The target is a cold-shock protein, or possibly one domain of it, from an unclassified member of the Acidobacteriota. The site is mostly β-strand, with adjoining loops, and the binder is a 117-residue nanobody, numbered sequentially along its chain. Nothing here has been assayed: all structures and effects on binding are computed predictions.

Target sequence: MNATIQQMHRDRGTGSLIGEDGKTYTFRRNAVRDGWFHDLSEGATVTFDAAEPHEKLEAVRVRLVRP

Starting nanobody: QVQLQESGGGLVQAGGSLRLSCKASGIILSTYWNTWYRQAPGKERELVALILTDGKINTVDSVKGRFTISRDNVQNTVYLEMNNLKPEDTAVYYCNANNLRRGLSYWGQGTQVTVSS

Modelled complex:
Amino acid sequence: MNATIQQMHRDRGTGSLIGEDGKTYTFRRNAVRDGWFHDLSEGATVTFDAAEPHEKLEAVRVRLVRP
Amino acid sequence: QVQLQESGGGLVQAGGSLRLSCKASGIILSTYWNTWYRQAPGKERELVALILTDGKINTVDSVKGRFTISRDNVQNTVYLEMNNLKPEDTAVYYCNANNLRRGLSYWGQGTQVTVSS
């Protein structure tokens, strides 16, 4: 699913994103793939998978979409 | 050449109102996600409100009922109507246009909003 970065909490190594489903998901540094957590910024586009259980609204396999 | 230009910021007393504008050139805003972010001194930038390509709106809880995002497709402009402003709303406000399929993201330069008590 595609999403935009809503906010980075760089001091905690976490972030939030809004997916195309309109839901807010959280992610940790270790969920980032094919790049570095510190390269993500607010307003960037990522792809992600919703972690199971889906009701927790956690994102995994977070990847920066490059133009 | 893509350009986003914010305007409408300024100094206002608590309880007051402002309307921010973001005029775009070089892209058609309605084909992008249009977002207002803000950044207060010493804090991370945060999303405030967004309007999707289909016109659906999402607003963060801290400003829900006080801030309204809208888009004028004829003027290629997105707005943030801010009512009942509080000192904690003091920040630089940025507009962003994001094409989620292409990873294209454009930013304005920001407009300062200062809310005095």

Much of the starting interface comes from the nanobody's framework. Its Tyr37 hydrogen-bonds to the backbone of target Ile5 and Gly43, Leu47 pairs backbones with target Gln6, and Glu44 forms a salt bridge with target Arg10. Among the loops, CDR1 meets target Thr4 and Glu20, CDR2 lies by target Ile18 and Gly22, and CDR3 reaches the target's N-terminal strand and Thr45. Each design is compared with its parent, the best design up to that point. Changes always refer to the binder.

As a variant of the starting nanobody, N58I is predicted to be a stronger binder. In CDR2, Asn58 hydrogen-bonds to the backbone of target Gly22, whereas isoleucine packs against both Gly22 and Ile18. Covering this nonpolar patch is probably worth more than a hydrogen bond that water can also supply. This design becomes the parent.

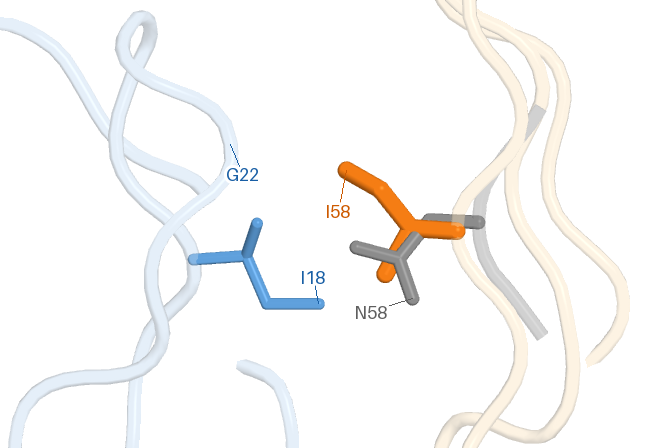
N58I beside target Ile18 and Gly22, with the old side chain gray, the new one orange and target residues blue. These views use one predicted model apiece and draw its polar contacts as dashes; the description keeps to bonds found in a majority of the models.

The computed effect of L52R+L104N on binding is an improvement. Leu52 in CDR2 has no stable partner, but arginine reaches the backbone of target Glu20 with a hydrogen bond. In CDR3, Asn104 gives up most of the leucine's contact with target Pro67, while binder Arg101 gains a hydrogen bond to target Asn2. We cannot divide the credit, and both changes are carried forward.

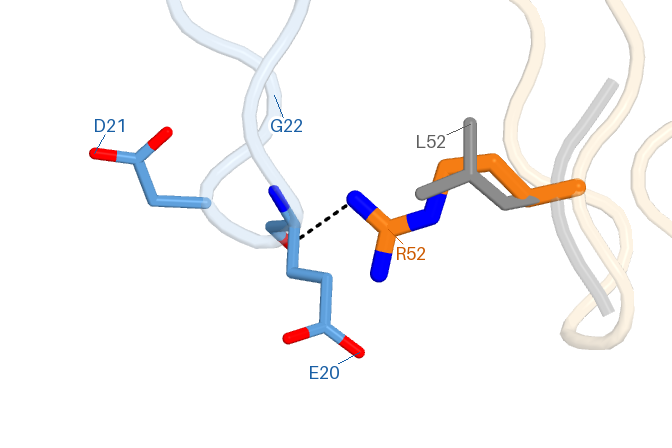
L52R near target Glu20, Asp21 and Gly22.

For this binder, N96G is predicted to hinder binding severely. Asn96 only grazes target Gly43, so little direct contact is at stake. Yet with glycine here, binder Arg101 and Ser105 lose their hydrogen bonds to the target, and Glu44 leaves target Met8. A likely reading is that Asn96 supports the base of CDR3, which flexible glycine cannot do. The parent stays.

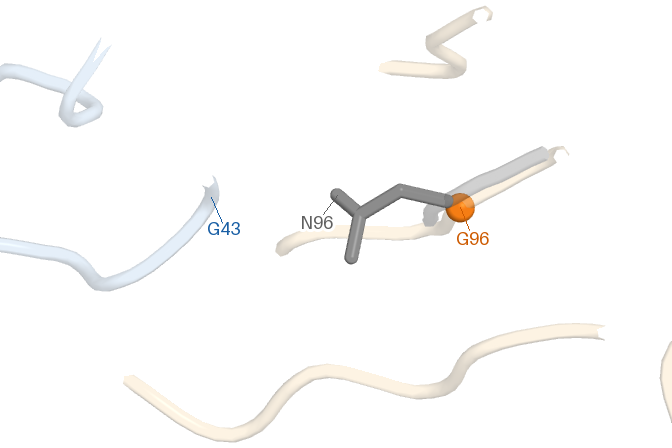
N96G near target Gly43.

In the I58L+S105Y variant, modelled recognition of the target is far poorer than in the parent. Leu58 keeps target Ile18 but loses Gly22, and binder Leu50 slips off Ile18. In CDR3, Tyr105 replaces serine's hydrogen bond to the target's Gly43 backbone with packing on Gly43 and Ala44. Either the altered branching or the bulky ring could be responsible, and neither is kept.

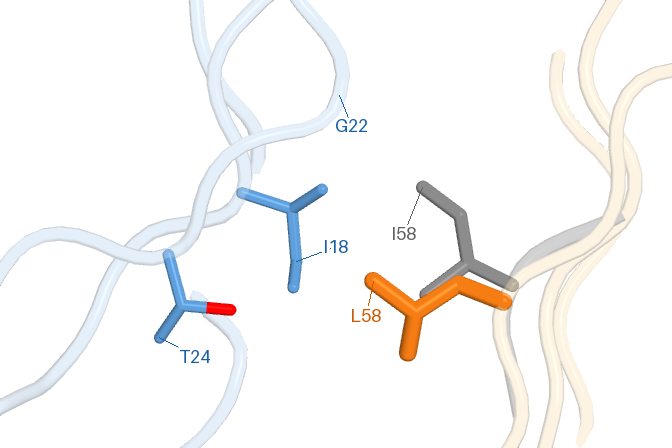
I58L with target Ile18, Gly22 and Thr24.

Introduce R52Q+L100I and what you get is a predicted improvement in binding. Gln52 gives up the hydrogen bond to target Glu20 and only brushes that loop, while binder Lys56 gains one to the backbone of target Asp21. In CDR3, Ile100 retains its backbone hydrogen bond to target Asn2 and its packing on Ala3 and Thr45, but trades packing on Asn2 for Thr4. A β-branched side chain may fit these strands better, though neither change is tested alone. The pair gives us the new parent.

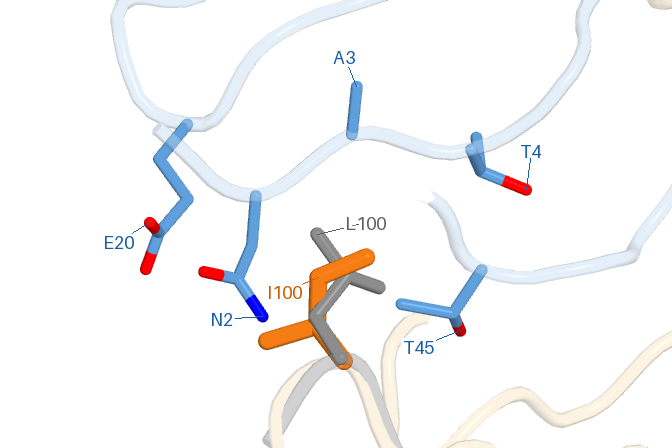
L100I among target Asn2, Ala3, Thr4, Glu20 and Thr45.

Our calculations indicate that I100L+S105A strongly disfavors complex formation. Leucine shifts back from target Thr4 to Asn2, and alanine lacks the hydroxyl that bonds to the backbone of target Gly43. Binder Glu44 also loses a hydrogen bond to the backbone of target Arg10. The loss may have several sources, and both changes are dropped.

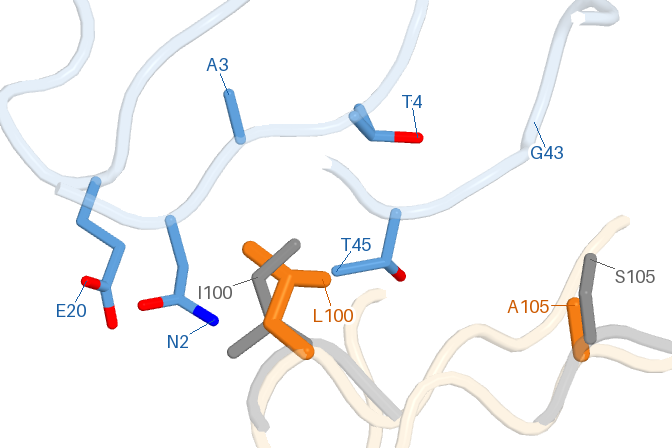
I100L+S105A with target Asn2, Ala3, Thr4, Gly43 and Thr45.

Relative to the parent, W33F+I100M is expected to be a much weaker binder. Trp33 in CDR1 packs on target Thr4 and Glu20, but the smaller phenylalanine holds neither. Met100 keeps target Ala3 and Thr4 and loses Thr45. Binder Leu50 also leaves target Ile18, and Asn98 loses its bond to Thr4, suggesting a general loosening. We keep the parent.

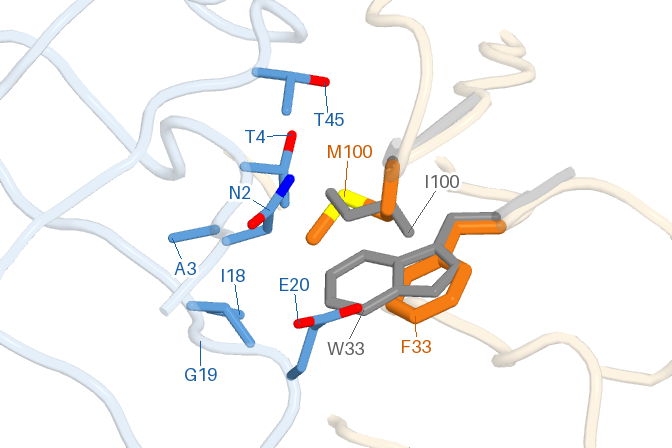
W33F+I100M around target Ala3, Thr4, Glu20 and Thr45.

The predicted effect of G103L on binding is a large reduction. Gly103 in CDR3 lies lightly against target Thr45, Val65 and Pro67, and leucine packs on Val65. That added contact does not explain the result. Perhaps the loop needs a backbone conformation that glycine adopts most easily, so glycine stays.

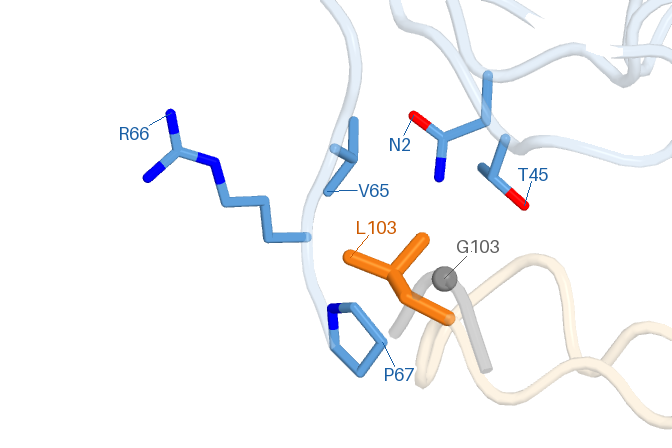
G103L near target Thr45, Val65 and Pro67.

In the model, I100R+R101K greatly hinders binding. Arg100 forms a salt bridge with target Glu20 but abandons Ala3, Thr4 and Thr45. Lys101, like the arginine before it, hardly touches the target, and binder Leu50, Lys56 and Asn98 all lose contacts. An exposed salt bridge seems poor compensation for the lost packing, and the pair is discarded.

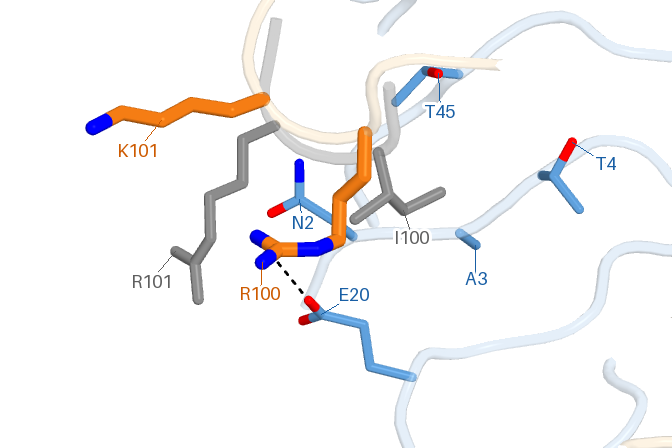
I100R+R101K with target Asn2, Ala3, Thr4, Glu20 and Thr45.

With W33Y, predicted recognition of the target is poorer than in the parent. Tyrosine only skims target Thr4 and Glu20. Binder Gln52 gains a hydrogen bond to the Glu20 backbone, but Leu50 loses target Ile18 and Ile100 loses Thr4. This single change suggests that tryptophan's broad double ring matters beyond simply being aromatic. Trp33 is retained.

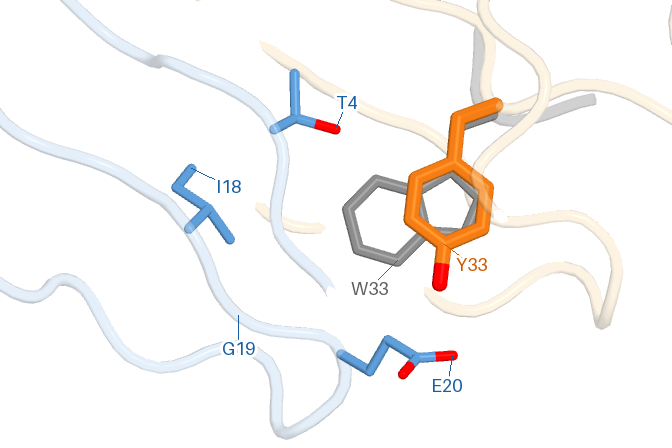
W33Y beside target Thr4, Ile18, Gly19 and Glu20.

Introduce W33R+I58N and the model gives a steep decline in binding. Arg33 hydrogen-bonds to target Thr4 and the backbone of Ile18 and Gly19. Asn58 regains its bond to target Gly22 but loses Ile18, while binder Ile100 leaves Thr4 and Thr45. Both changes exchange packing for hydrogen bonds, which probably repay little of the cost of shedding water. Neither is adopted.

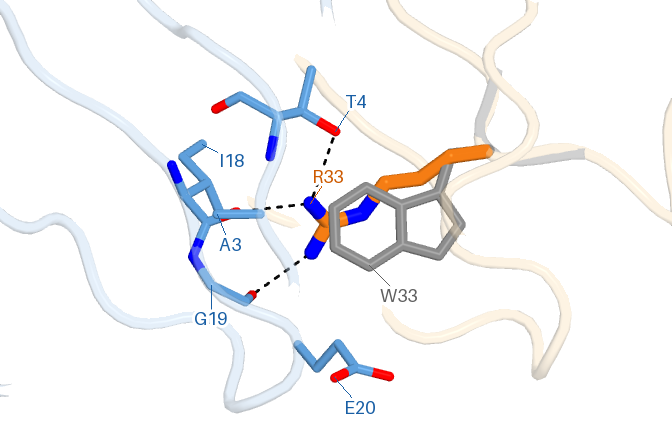
W33R with target Thr4, Ile18, Gly19 and Glu20.

Our calculations indicate that L50I+I100R heavily disfavors the complex. In the parent, Leu50 in CDR2 rests on target Ile18, and Ile100 on Ala3, Thr4 and Thr45. The variant cannot be placed reliably on the target, so we have no new contacts to interpret. The parent stands.

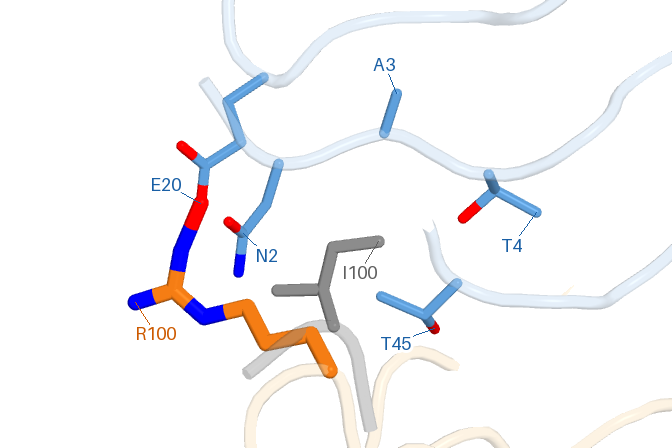
I100R with target Asn2, Ala3, Thr4, Glu20 and Thr45.

As a variant of the parent, K56R+R101Y is predicted to bind about equally well. Arg56 keeps lysine's bond to the backbone of target Asp21, packs on that residue and adds a bond to the Glu20 backbone. Tyr101 packs on target Asn2 and Glu20 and hydrogen-bonds to the latter, where arginine barely reaches. The extra contacts bring no clear advantage, perhaps because they are exposed, and the parent is unchanged.

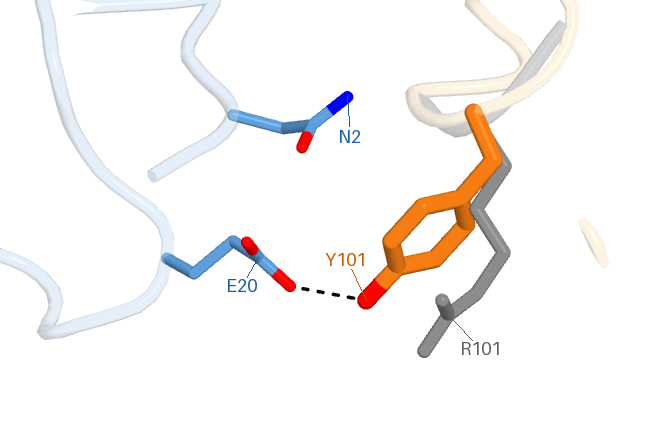
R101Y beside target Asn2 and Glu20.

The computed effect of N98L on binding is roughly neutral. Asn98 in CDR3 hydrogen-bonds to target Thr4, Thr45 and the Gly43 backbone, all of which leucine merely brushes. Binder Lys56 and Ser105 lose their bonds too, while Gln52 gains one to target Glu20 and the Ile100 backbone gains one to Thr45. These gains may compensate, and the lost bonds appear dispensable here. With no gain overall, Asn98 stays.

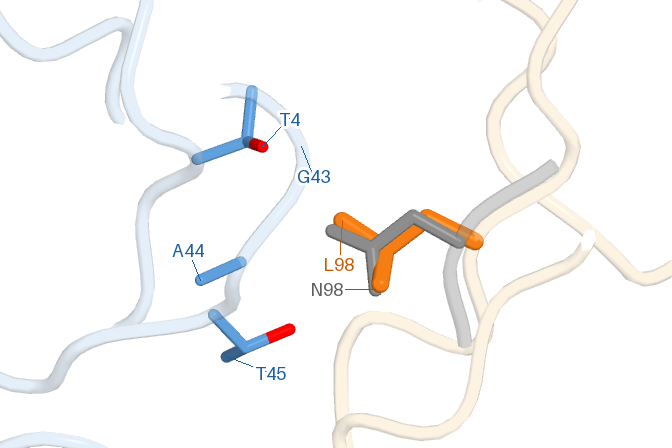
N98L among target Thr4, Gly43, Ala44 and Thr45.

For this binder, N99Y+N104V is expected to hinder binding. Tyr99 finds no stable partner, where asparagine lightly touches target Thr45. Val104 packs on target Pro67 more than asparagine does, but the Ile100 backbone loses its bond to target Asn2. CDR3 may have shifted, and we keep neither change.

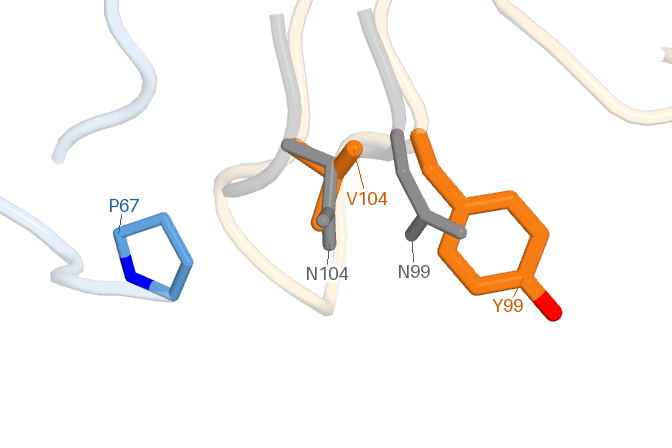
N99Y+N104V with target Pro67.

In the N98K variant, predicted recognition is far poorer than in the parent. Lysine still hydrogen-bonds to target Gly43 and Thr45, and packs on Thr4. However, binder Ile100 loses Thr4 and Thr45, and Tyr37 trades packing on target Gln6 for a bond to Thr4. Since leucine is tolerated, the likely trouble is a long, charged side chain in a confined spot. The change is rejected.

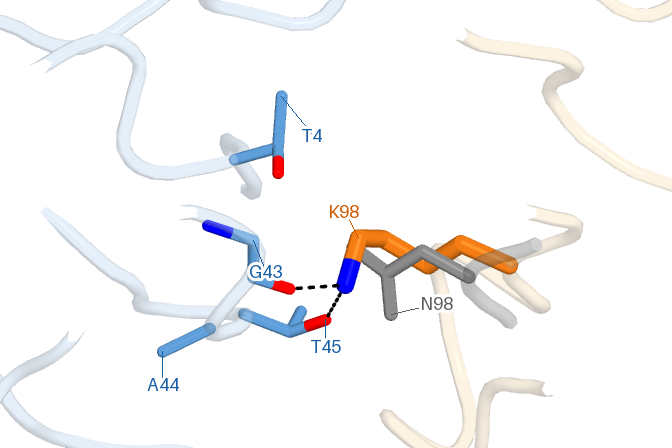
N98K among target Thr4, Gly43, Ala44 and Thr45.

Introduce I100L+N104V and the prediction is a decline in binding. Leu100 again exchanges target Thr4 for Asn2, and Val104 again packs on target Pro67. Each change has now appeared in two unfavorable pairs, though never alone, and neither is carried forward.

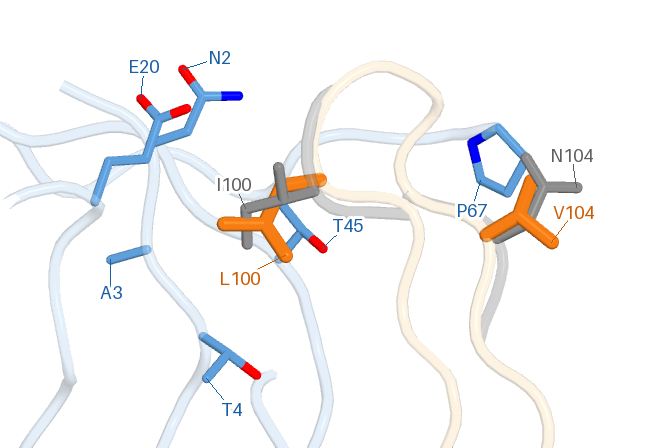
I100L+N104V with target Asn2, Ala3, Thr4, Thr45 and Pro67.

The best design overall is therefore L52Q+N58I+L100I+L104N relative to the start. It has a confidently modelled interface and is predicted to bind far better than the starting nanobody.

Final sequence: QVQLQESGGGLVQAGGSLRLSCKASGIILSTYWNTWYRQAPGKERELVALIQTDGKIITVDSVKGRFTISRDNVQNTVYLEMNNLKPEDTAVYYCNANNIRRGNSYWGQGTQVTVSS

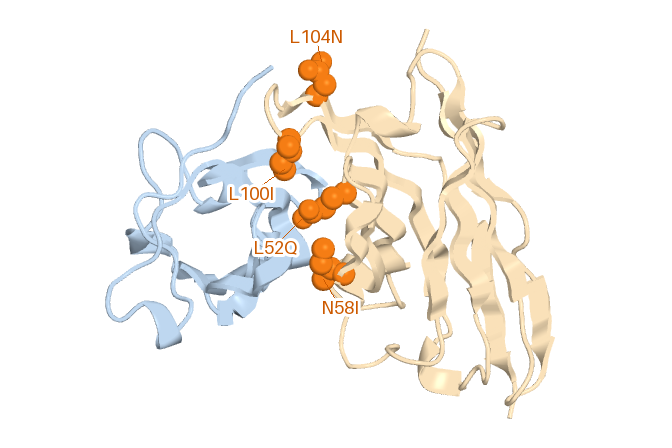
The final complex, with the target pale blue, the binder pale orange and side chains that differ from the start as orange spheres.

What does this target want? The predictions favor well-fitted nonpolar side chains against its strands: tryptophan at binder position 33 for target Thr4 and Glu20, isoleucine at 58 alongside Leu50 for target Ile18 and Gly22, and isoleucine at 100 for target Ala3, Thr4 and Thr45, although the evidence at 100 comes only from paired changes. The framework contacts of binder Tyr37, Glu44, Arg45, Glu46, Leu47 and Trp107 persist from start to finish, but those residues are never varied.

Within CDR3, the predictions favor keeping Asn96 and Gly103, an uncharged residue such as asparagine or leucine at 98 and, less certainly, Ser105. Positions 56 and 101 appear more tolerant. They argue against smaller rings at 33, long positive side chains at 33, 98 or 100, and giving up packing to add hydrogen bonds or a salt bridge. Extra contact with target Val65 or Pro67 brings no predicted gain in any design that adds it.